# Substitutions in a nanobody designed against glycine cleavage system H protein

The target is glycine cleavage system H protein from Ruthia magnifica subsp. Calyptogena magnifica.

Target sequence: MSEIRDDRQYTQTHEWILDHGDGTYTMGITDHAQALLGDMVFVELPNIDDEVSIEDEFCVVESVKAASGVYAPADLQIIKVNKALDDEPELINYSCYDDGWLVKFKSHSVDDLMNVAVYAQILD

Starting nanobody (VHH), numbered sequentially rather than by an antibody scheme: QLQLVESGGGLVQAGGSLRLSCTASGSINLMGWFRQGPGKEREFVAVIFWRSGSTYYVDSVKGRFTISRDNAKNTLYLQMNSLKSEDTAVYYCAAQSVEDPFALYWGKGTRVTVSS

This is the structural model for those sequences.
């Protein structure tokens, strides 16, 4: 059974979004997503200050099985990237909710997010 | 808080159709349908995000069920076509509100019986 945190919200594509309450957010992939992808080998991170439109691909996570695009959940600006993933992409596998975060961004709002209760109900 | 009132359940022959409705009393982020068949756990059927209209379905109902909403009436719908006996269940409306995004609110359910 996949771990799901109750302090954040989730997308249909298995990303988590943590709202810090000040217009900034942290984003990563869920425990379910990392388990499906398998062992991570590479992460293509965006640049700080990149402006990304909703639904644009801005990040790629690559495992031994597949590469998966990560798409913007809102119009956003990247304010920080997790450079630890350059050397240790497997942080996504064993710490996806904590040390394995992908980006921090700012945005006016992020819509179309599921809470923990909804996300838990739709997992296979 | 958020109140949900379902309607539209009933008895229908296999191959038939029914339309469920659910009216909500507050501001909605997303709504969905869940069902509980005899002797089974409650399972996901479909959700719709209120602002965008994006939808997501369980595989077993794709192509047969359509979820939709009417923003002006604050009402969720489920059009169920090509019904099968395994669709027999109590159908529950559920909602995530804008004001309380970490709670999931449930209706009392509406019974659907599909006879063969």

Structures and outcomes alike are computed, not measured: each effect comes from comparing how predicted interfaces score.

## Trial 1

What does Phe49→Arg, in the binder's CDR2, do to the starting design?

The modelled interface deteriorates sharply, so the starting design remains the incumbent, the best so far. Phe49 packs against target Gln12, Asp112, Leu113 and Met114, whereas the arginine variant cannot be placed with confidence. Despite the nearby aspartate, this partly nonpolar patch probably suits a ring better than a flexible, charged side chain.

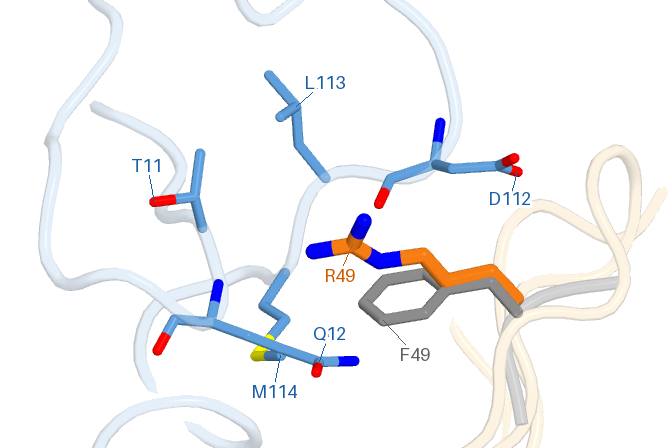
Phe49→Arg, with the old side chain in gray, the new one in orange, and target Thr11, Gln12, Asp112, Leu113 and Met114 in blue. Here and below, any dashes link polar atoms that lie close in one sampled model; only those that persist from model to model count as bonds in the text.

## Trial 2

How does the binder fare with Thr55→Ala, at the end of CDR2?

It scores about level with the incumbent, which stays. Thr55 only grazes target Gln12, and alanine makes no consistent contact, so the threonine appears to contribute little.

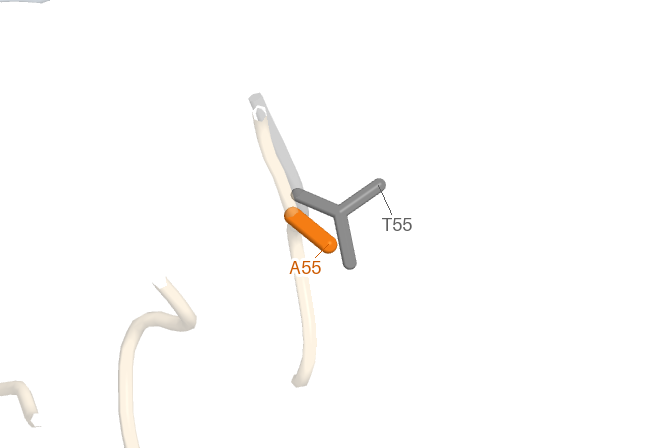
Thr55→Ala, with no target residue near enough to be drawn.

## Trial 3

What follows from Ser52→Val/Thr55→Lys, both in the binder's CDR2?

The pair scores far below the incumbent and is dropped. Ser52 hydrogen-bonds to target Asp112, while Thr55 just brushes Gln12; the variant has no reliable pose. Valine lacks the hydroxyl for that bond, which is a plausible cause, but this trial cannot separate its effect from the lysine's.

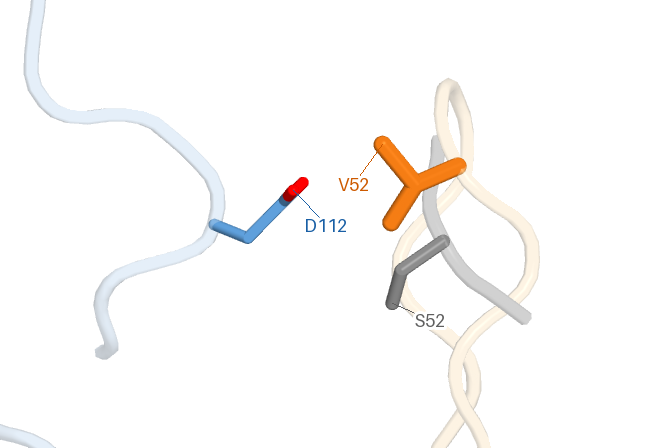
Ser52→Val beside target Asp112.

## Trial 4

What is the effect of Phe49→His, which changes the kind of ring in the binder's CDR2?

The modelled interface deteriorates greatly, and Phe49 stays. Its packing against target Gln12, Asp112, Leu113 and Met114 gives way to an uncertain placement of the binder. Histidine is smaller and more polar, suggesting that a ring alone is not enough and that nonpolar surface matters here.

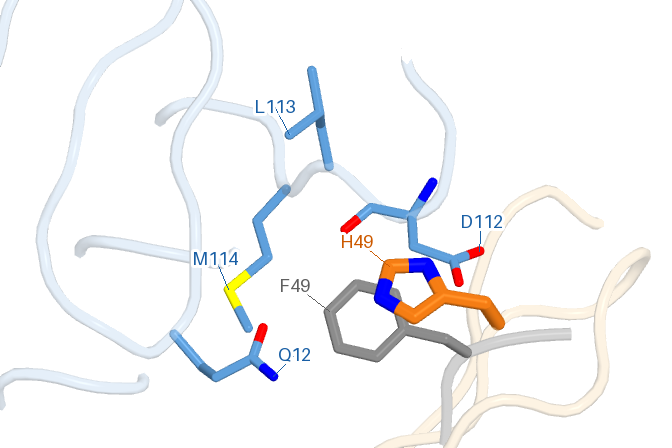
Phe49→His among target Gln12, Asp112, Leu113 and Met114.

## Trial 5

How does Leu104→Gly, late in the binder's CDR3, compare with the incumbent?

It scores far below and is discarded. Leu104 rests on Ala117 and Val118 in a target helix, while glycine makes only a glancing contact with target Asn115. Removing the side chain probably uncovers this hydrophobic patch and may also loosen the loop.

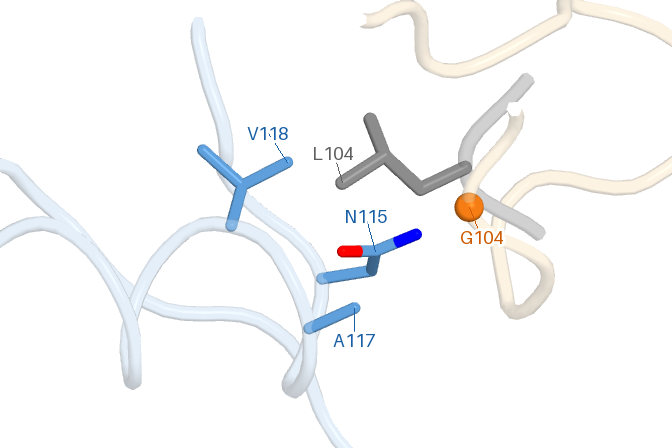
Leu104→Gly with target Asn115, Ala117 and Val118.

## Trial 6

What happens with Gln96→Lys, early in the binder's CDR3?

The modelled interface deteriorates severely, so the incumbent stands. Gln96 hydrogen-bonds to the target backbone at Leu113 and Asn115 and also packs against Asn115. With lysine, no dependable arrangement emerges. An amide can both donate and accept hydrogen bonds, whereas charged lysine only donates, which may leave it mismatched to this backbone.

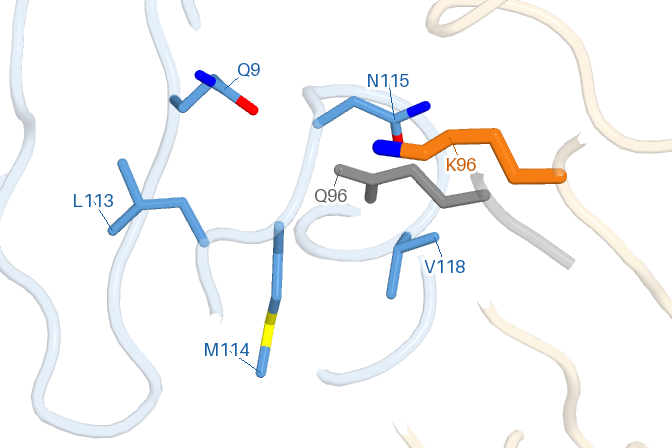
Gln96→Lys near target Gln9, Leu113, Met114, Asn115 and Val118.

## Trial 7

Where does Val98→Thr, in the binder's CDR3, leave the design?

The modelled interface is essentially unchanged, and the substitution is not carried forward. Neither residue keeps a steady contact with the target, so exchanging a methyl for a hydroxyl seems to have little to act on.

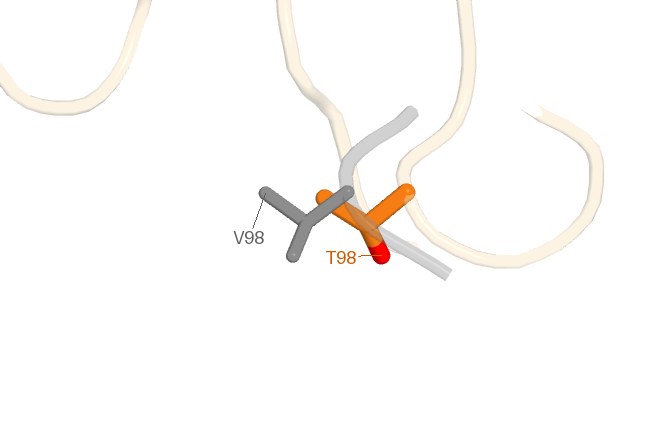
Val98→Thr, with no target residue within drawing distance.

## Trial 8

What comes of Arg51→Val/Gln96→Arg, spanning the binder's CDR2 and CDR3?

This variant scores far below the incumbent and is set aside. Arg51 packs against target Asp111 and forms a salt bridge with it, while Gln96 bonds to the backbone of target Leu113 and Asn115. The variant's position on the target is uncertain. Valine cannot form the salt bridge, and arginine may fit poorly where the amide sits; either or both could be responsible.

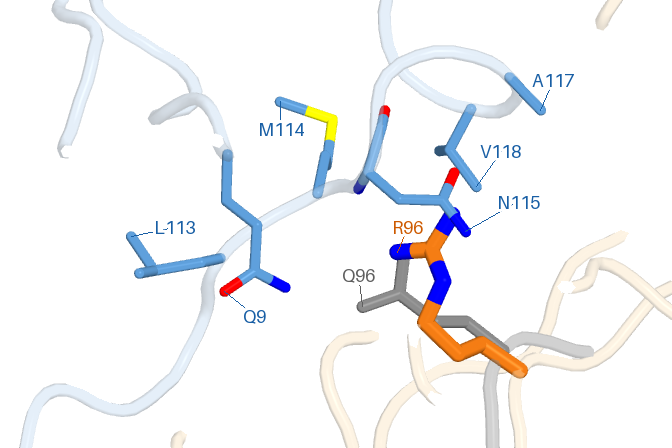
Gln96→Arg, with the variant laid onto the earlier design's pose, near target Gln9, Leu113, Met114, Asn115, Ala117 and Val118.

## Trial 9

How does the binder respond to Tyr56→Arg/Phe102→Leu, just past CDR2 and within CDR3 respectively?

The modelled interface improves, and both substitutions enter the new incumbent. Arg56 lies against target Ile122 as tyrosine did, and Leu102 keeps the packing against target Asp7 and Arg8. Elsewhere, binder Phe44 gains contact with target Gln121, while binder Phe49 loses contact with target Leu113. Aliphatic carbons seem able to replace both rings, but the contacts do not explain the gain, and neither substitution can be credited alone.

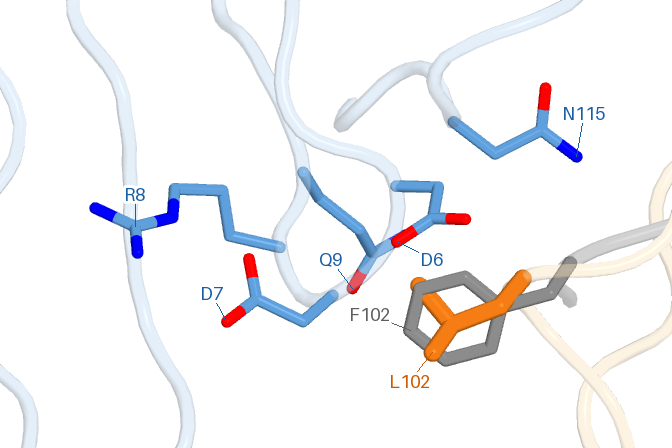
Phe102→Leu beside target Asp6, Asp7, Arg8, Gln9 and Asn115.

## Trial 10

What does Leu102→Phe/Leu104→Arg, in the binder's CDR3, do to this incumbent?

The modelled interface deteriorates steeply, and both leucines stay. Leu102 contacts target Asp7 and Arg8, and Leu104 covers target Ala117 and Val118, but the variant finds no convincing pose. Since the starting design accommodates Phe102, a charge against the hydrophobic helix patch is the likelier cause, though it is not tested alone.

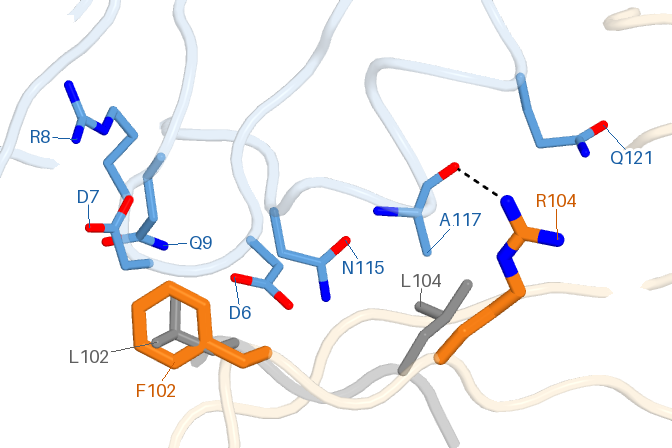
Leu102→Phe/Leu104→Arg with target residues including Asp7, Arg8, Asn115, Ala117 and Gln121.

## Trial 11

How does Phe49→Met, in the binder's CDR2, turn out?

It scores below the incumbent and is not kept. Methionine packs against the same target residues, Gln12, Asp112 and Met114, and binder Asn29 gains a hydrogen bond to the backbone of target Leu113. The contacts alone do not account for the decline. A flexible nonpolar chain may fill the site less well than a flat, rigid nonpolar ring.

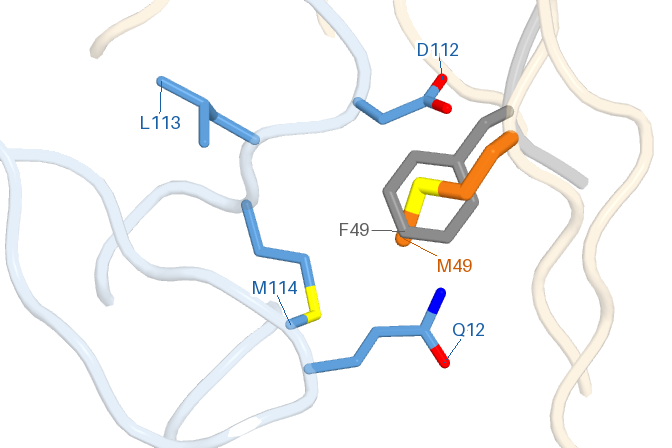
Phe49→Met among target Gln12, Asp112, Leu113 and Met114.

## Trial 12

What is the result of Leu30→Val/Pro101→Lys, in the binder's CDR1 and CDR3?

The modelled interface deteriorates, leaving the incumbent in place. Leu30 sits against target Met114 and Val118, whereas the shorter valine only skims Leu113. Lys101 packs against target Gln9, as proline does. New hydrogen bonds, from binder Asn29 to the backbone of target Asp112 and Leu113 and from the backbone of binder Arg51 to Asp112, do not compensate. Lost hydrophobic packing may be the cause, but so may the loss of proline's rigidity.

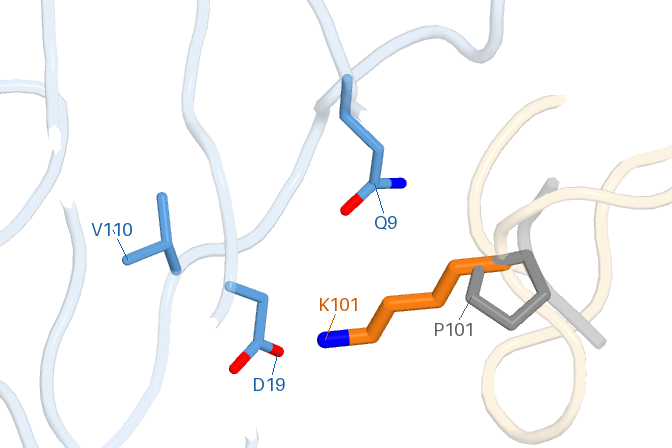
Pro101→Lys near target Gln9, Asp19 and Val110.

## Trial 13

Where does Leu102→Tyr/Leu104→Ile, in the binder's CDR3, place the design?

It scores below the incumbent, and neither substitution is retained. Tyr102 meets target Asp6 instead of Asp7 and Arg8, while Ile104 keeps target Ala117 and Val118 and adds Gln121. Binder Gln96 and Trp106 gain packing against target Val118 and Gln121 respectively, but binder Phe44, Arg51 and Arg56 lose theirs against Gln121, Asp111 and Ile122. Such scattered changes suggest a less favorable seating of the whole binder, which either substitution might cause.

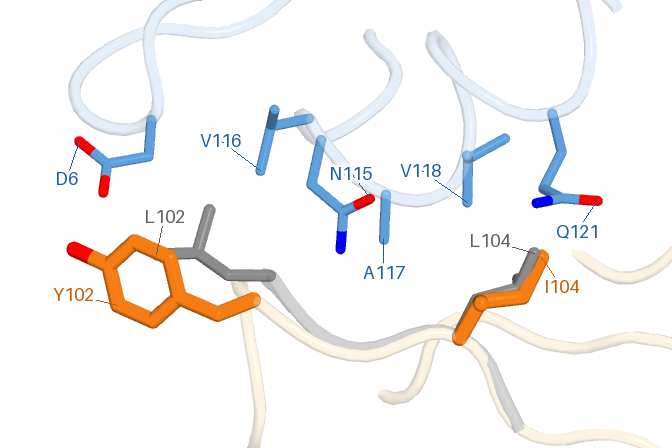
Leu102→Tyr/Leu104→Ile, with the old binder laid onto the new pose, near target residues including Asp6, Ala117, Val118 and Gln121.

## Trial 14

What does Gln96→Asn, a shorter amide in the binder's CDR3, bring?

The modelled interface deteriorates, so glutamine stays. In the incumbent, Gln96 bonds to the backbone of target Leu113 and Asn115 and to the Asn115 side chain, and packs against Met114 and Asn115. Asparagine hardly reaches Asn115, although binder Phe49 regains contact with target Leu113. The amide apparently needs glutamine's extra methylene to meet its partners.

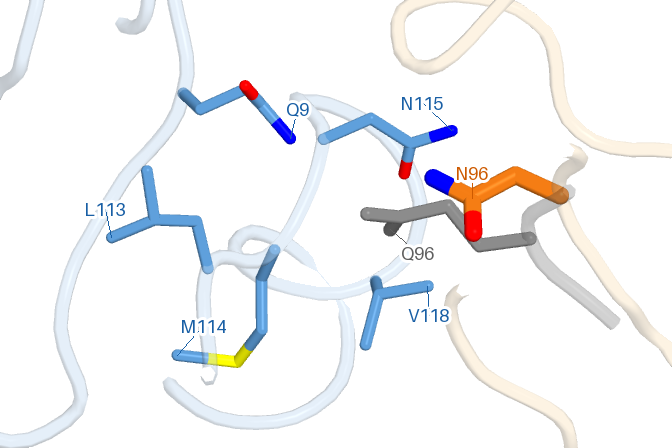
Gln96→Asn with target Gln9, Leu113, Met114, Asn115 and Val118.

## Trial 15

How does Ser52→Val, in the binder's CDR2, fare on its own?

It scores far below the incumbent and is rejected. Serine's hydrogen bond to target Asp112 becomes simple packing, and new bonds from binder Asn29 to the backbone of target Asp112 and Leu113 do not make up for it. Valine probably crowds the carboxylate without offering a polar partner. This substitution could therefore be enough to explain trial 3, though the incumbent there is different.

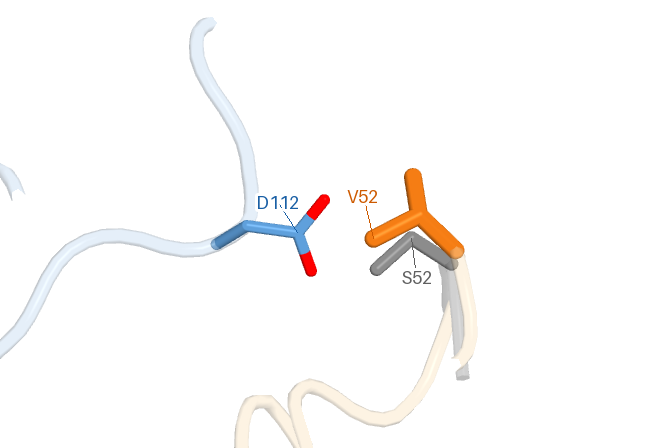
Ser52→Val next to target Asp112.

## Trial 16

What happens with Arg56→Thr, just beyond the binder's CDR2?

The variant scores below the incumbent, and Arg56 remains. Threonine still packs against target Ile122 and adds a hydrogen bond to target Gln12, while binder Asn29 gains one to the backbone of target Leu113. These contacts leave the decline unexplained. A longer side chain may cover Ile122 better, or arginine's charge may suit this acidic target.

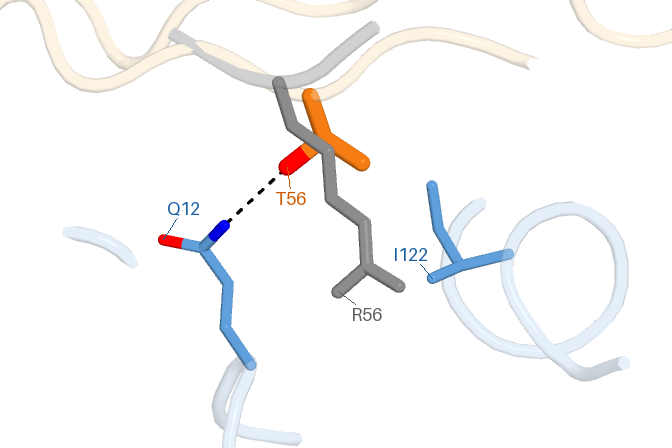
Arg56→Thr with target Gln12 and Ile122.

## Trial 17

What is the effect of Leu102→His/Leu104→His in the binder's CDR3?

The modelled interface deteriorates drastically, and the pair is dropped. The leucines pack against target Asp7 and Arg8 and against Ala117 and Val118 respectively, while the histidine variant cannot be positioned reliably. A polar ring plausibly suits the helix patch poorly, but the two effects cannot be separated.

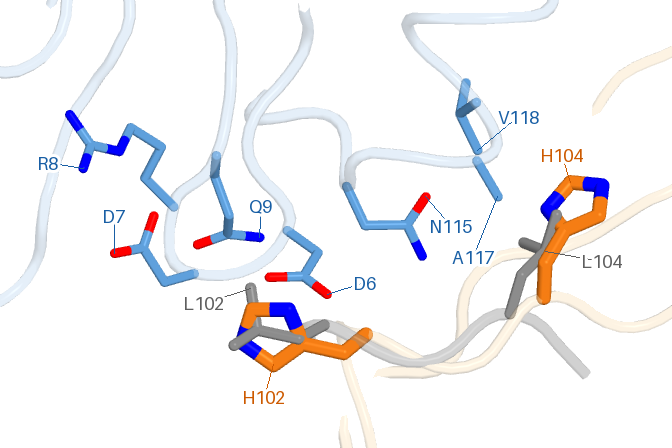
Leu102→His/Leu104→His near target residues including Asp7, Arg8, Asn115, Ala117 and Val118.

## Trial 18

How does Leu104→Val, in the binder's CDR3, compare with the incumbent?

It scores far below, so leucine stays. Leu104 lies over target Ala117 and Val118, whereas valine yields no trustworthy pose. Hydrophobicity alone seems insufficient: valine is shorter and branches closer to the backbone, so it may not reach the helix.

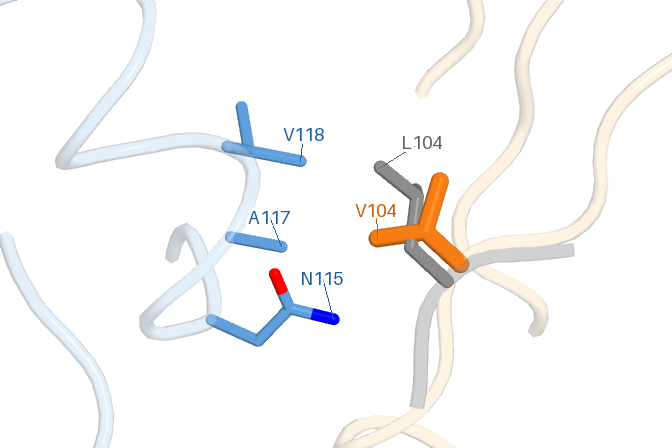
Leu104→Val beside target Asn115, Ala117 and Val118.

## Trial 19

What does Asn29→Gln, a longer amide in the binder's CDR1, bring?

The variant scores above the incumbent and replaces it. Asn29, which bonds to the backbone of target Leu113 in the starting design, only brushes target Gln9 in the design from trial 9. Gln29 forms a hydrogen bond with Gln9, probably because the extra methylene brings its amide within range.

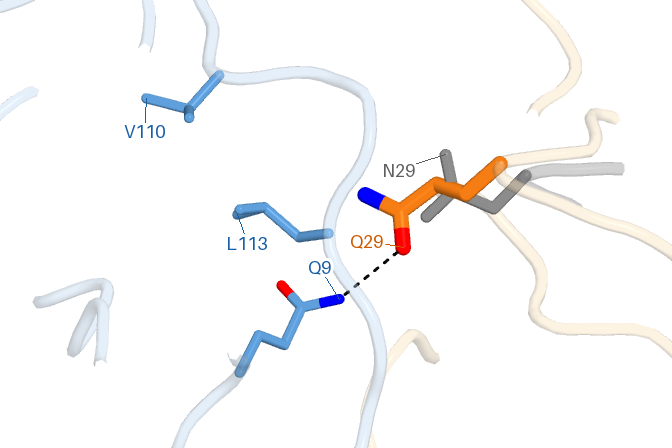
Asn29→Gln near target Gln9, Val110 and Leu113.

## The resulting design

The best design overall comes from trial 19 and carries Asn29→Gln/Tyr56→Arg/Phe102→Leu. It scores far above the starting design, and its interface is predicted with moderate confidence.

Final sequence: QLQLVESGGGLVQAGGSLRLSCTASGSIQLMGWFRQGPGKEREFVAVIFWRSGSTRYVDSVKGRFTISRDNAKNTLYLQMNSLKSEDTAVYYCAAQSVEDPLALYWGKGTRVTVSS

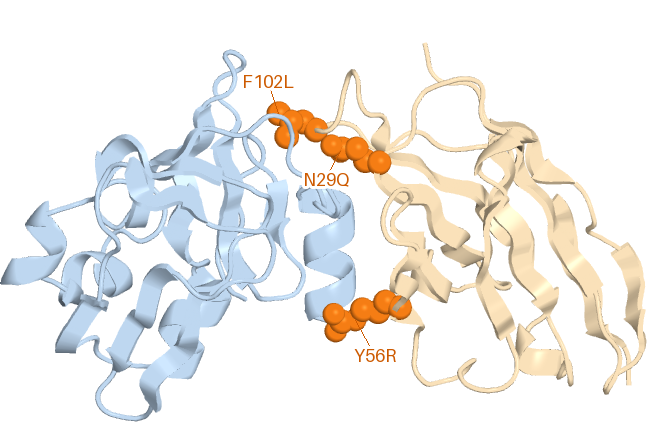
The whole final complex, with the target in pale blue, the binder in pale orange, and the side chains that differ from the start as orange spheres.

## What this target wants from a binder

The predictions favor well-fitted nonpolar side chains over the target's C-terminal loop and helix. Binder Phe49 covers target Gln12, Asp112 and Met114, and binder Leu104 covers target Ala117 and Val118; every variant altering either scores below its incumbent. Binder Leu30, against target Met114 and Val118, also looks useful, though it is changed only in a pair. Binder Phe34 and Phe44 meet target Gln121 but are untested.

Among polar contacts, the predictions favor side chains of the proper reach: binder Gln96 for the backbone of target Leu113 and Asn115, Ser52 for target Asp112, and Gln29 for target Gln9. Binder Arg51 forms a salt bridge with target Asp111, although its contribution is not isolated. Binder Arg56 and Leu102 are favored together, while positions 55 and 98 tolerate the mild substitutions tried singly.

The predictions disfavor charged or polar replacements at binder position 49, and methionine less strongly. They also argue against valine at 52, threonine at 56, a shorter or positively charged side chain at 96, and a smaller one at 104, where polar residues are suspect too. Extra hydrogen bonds appear in several variants that score below the incumbent, so a new contact does not by itself mean a better modelled interface.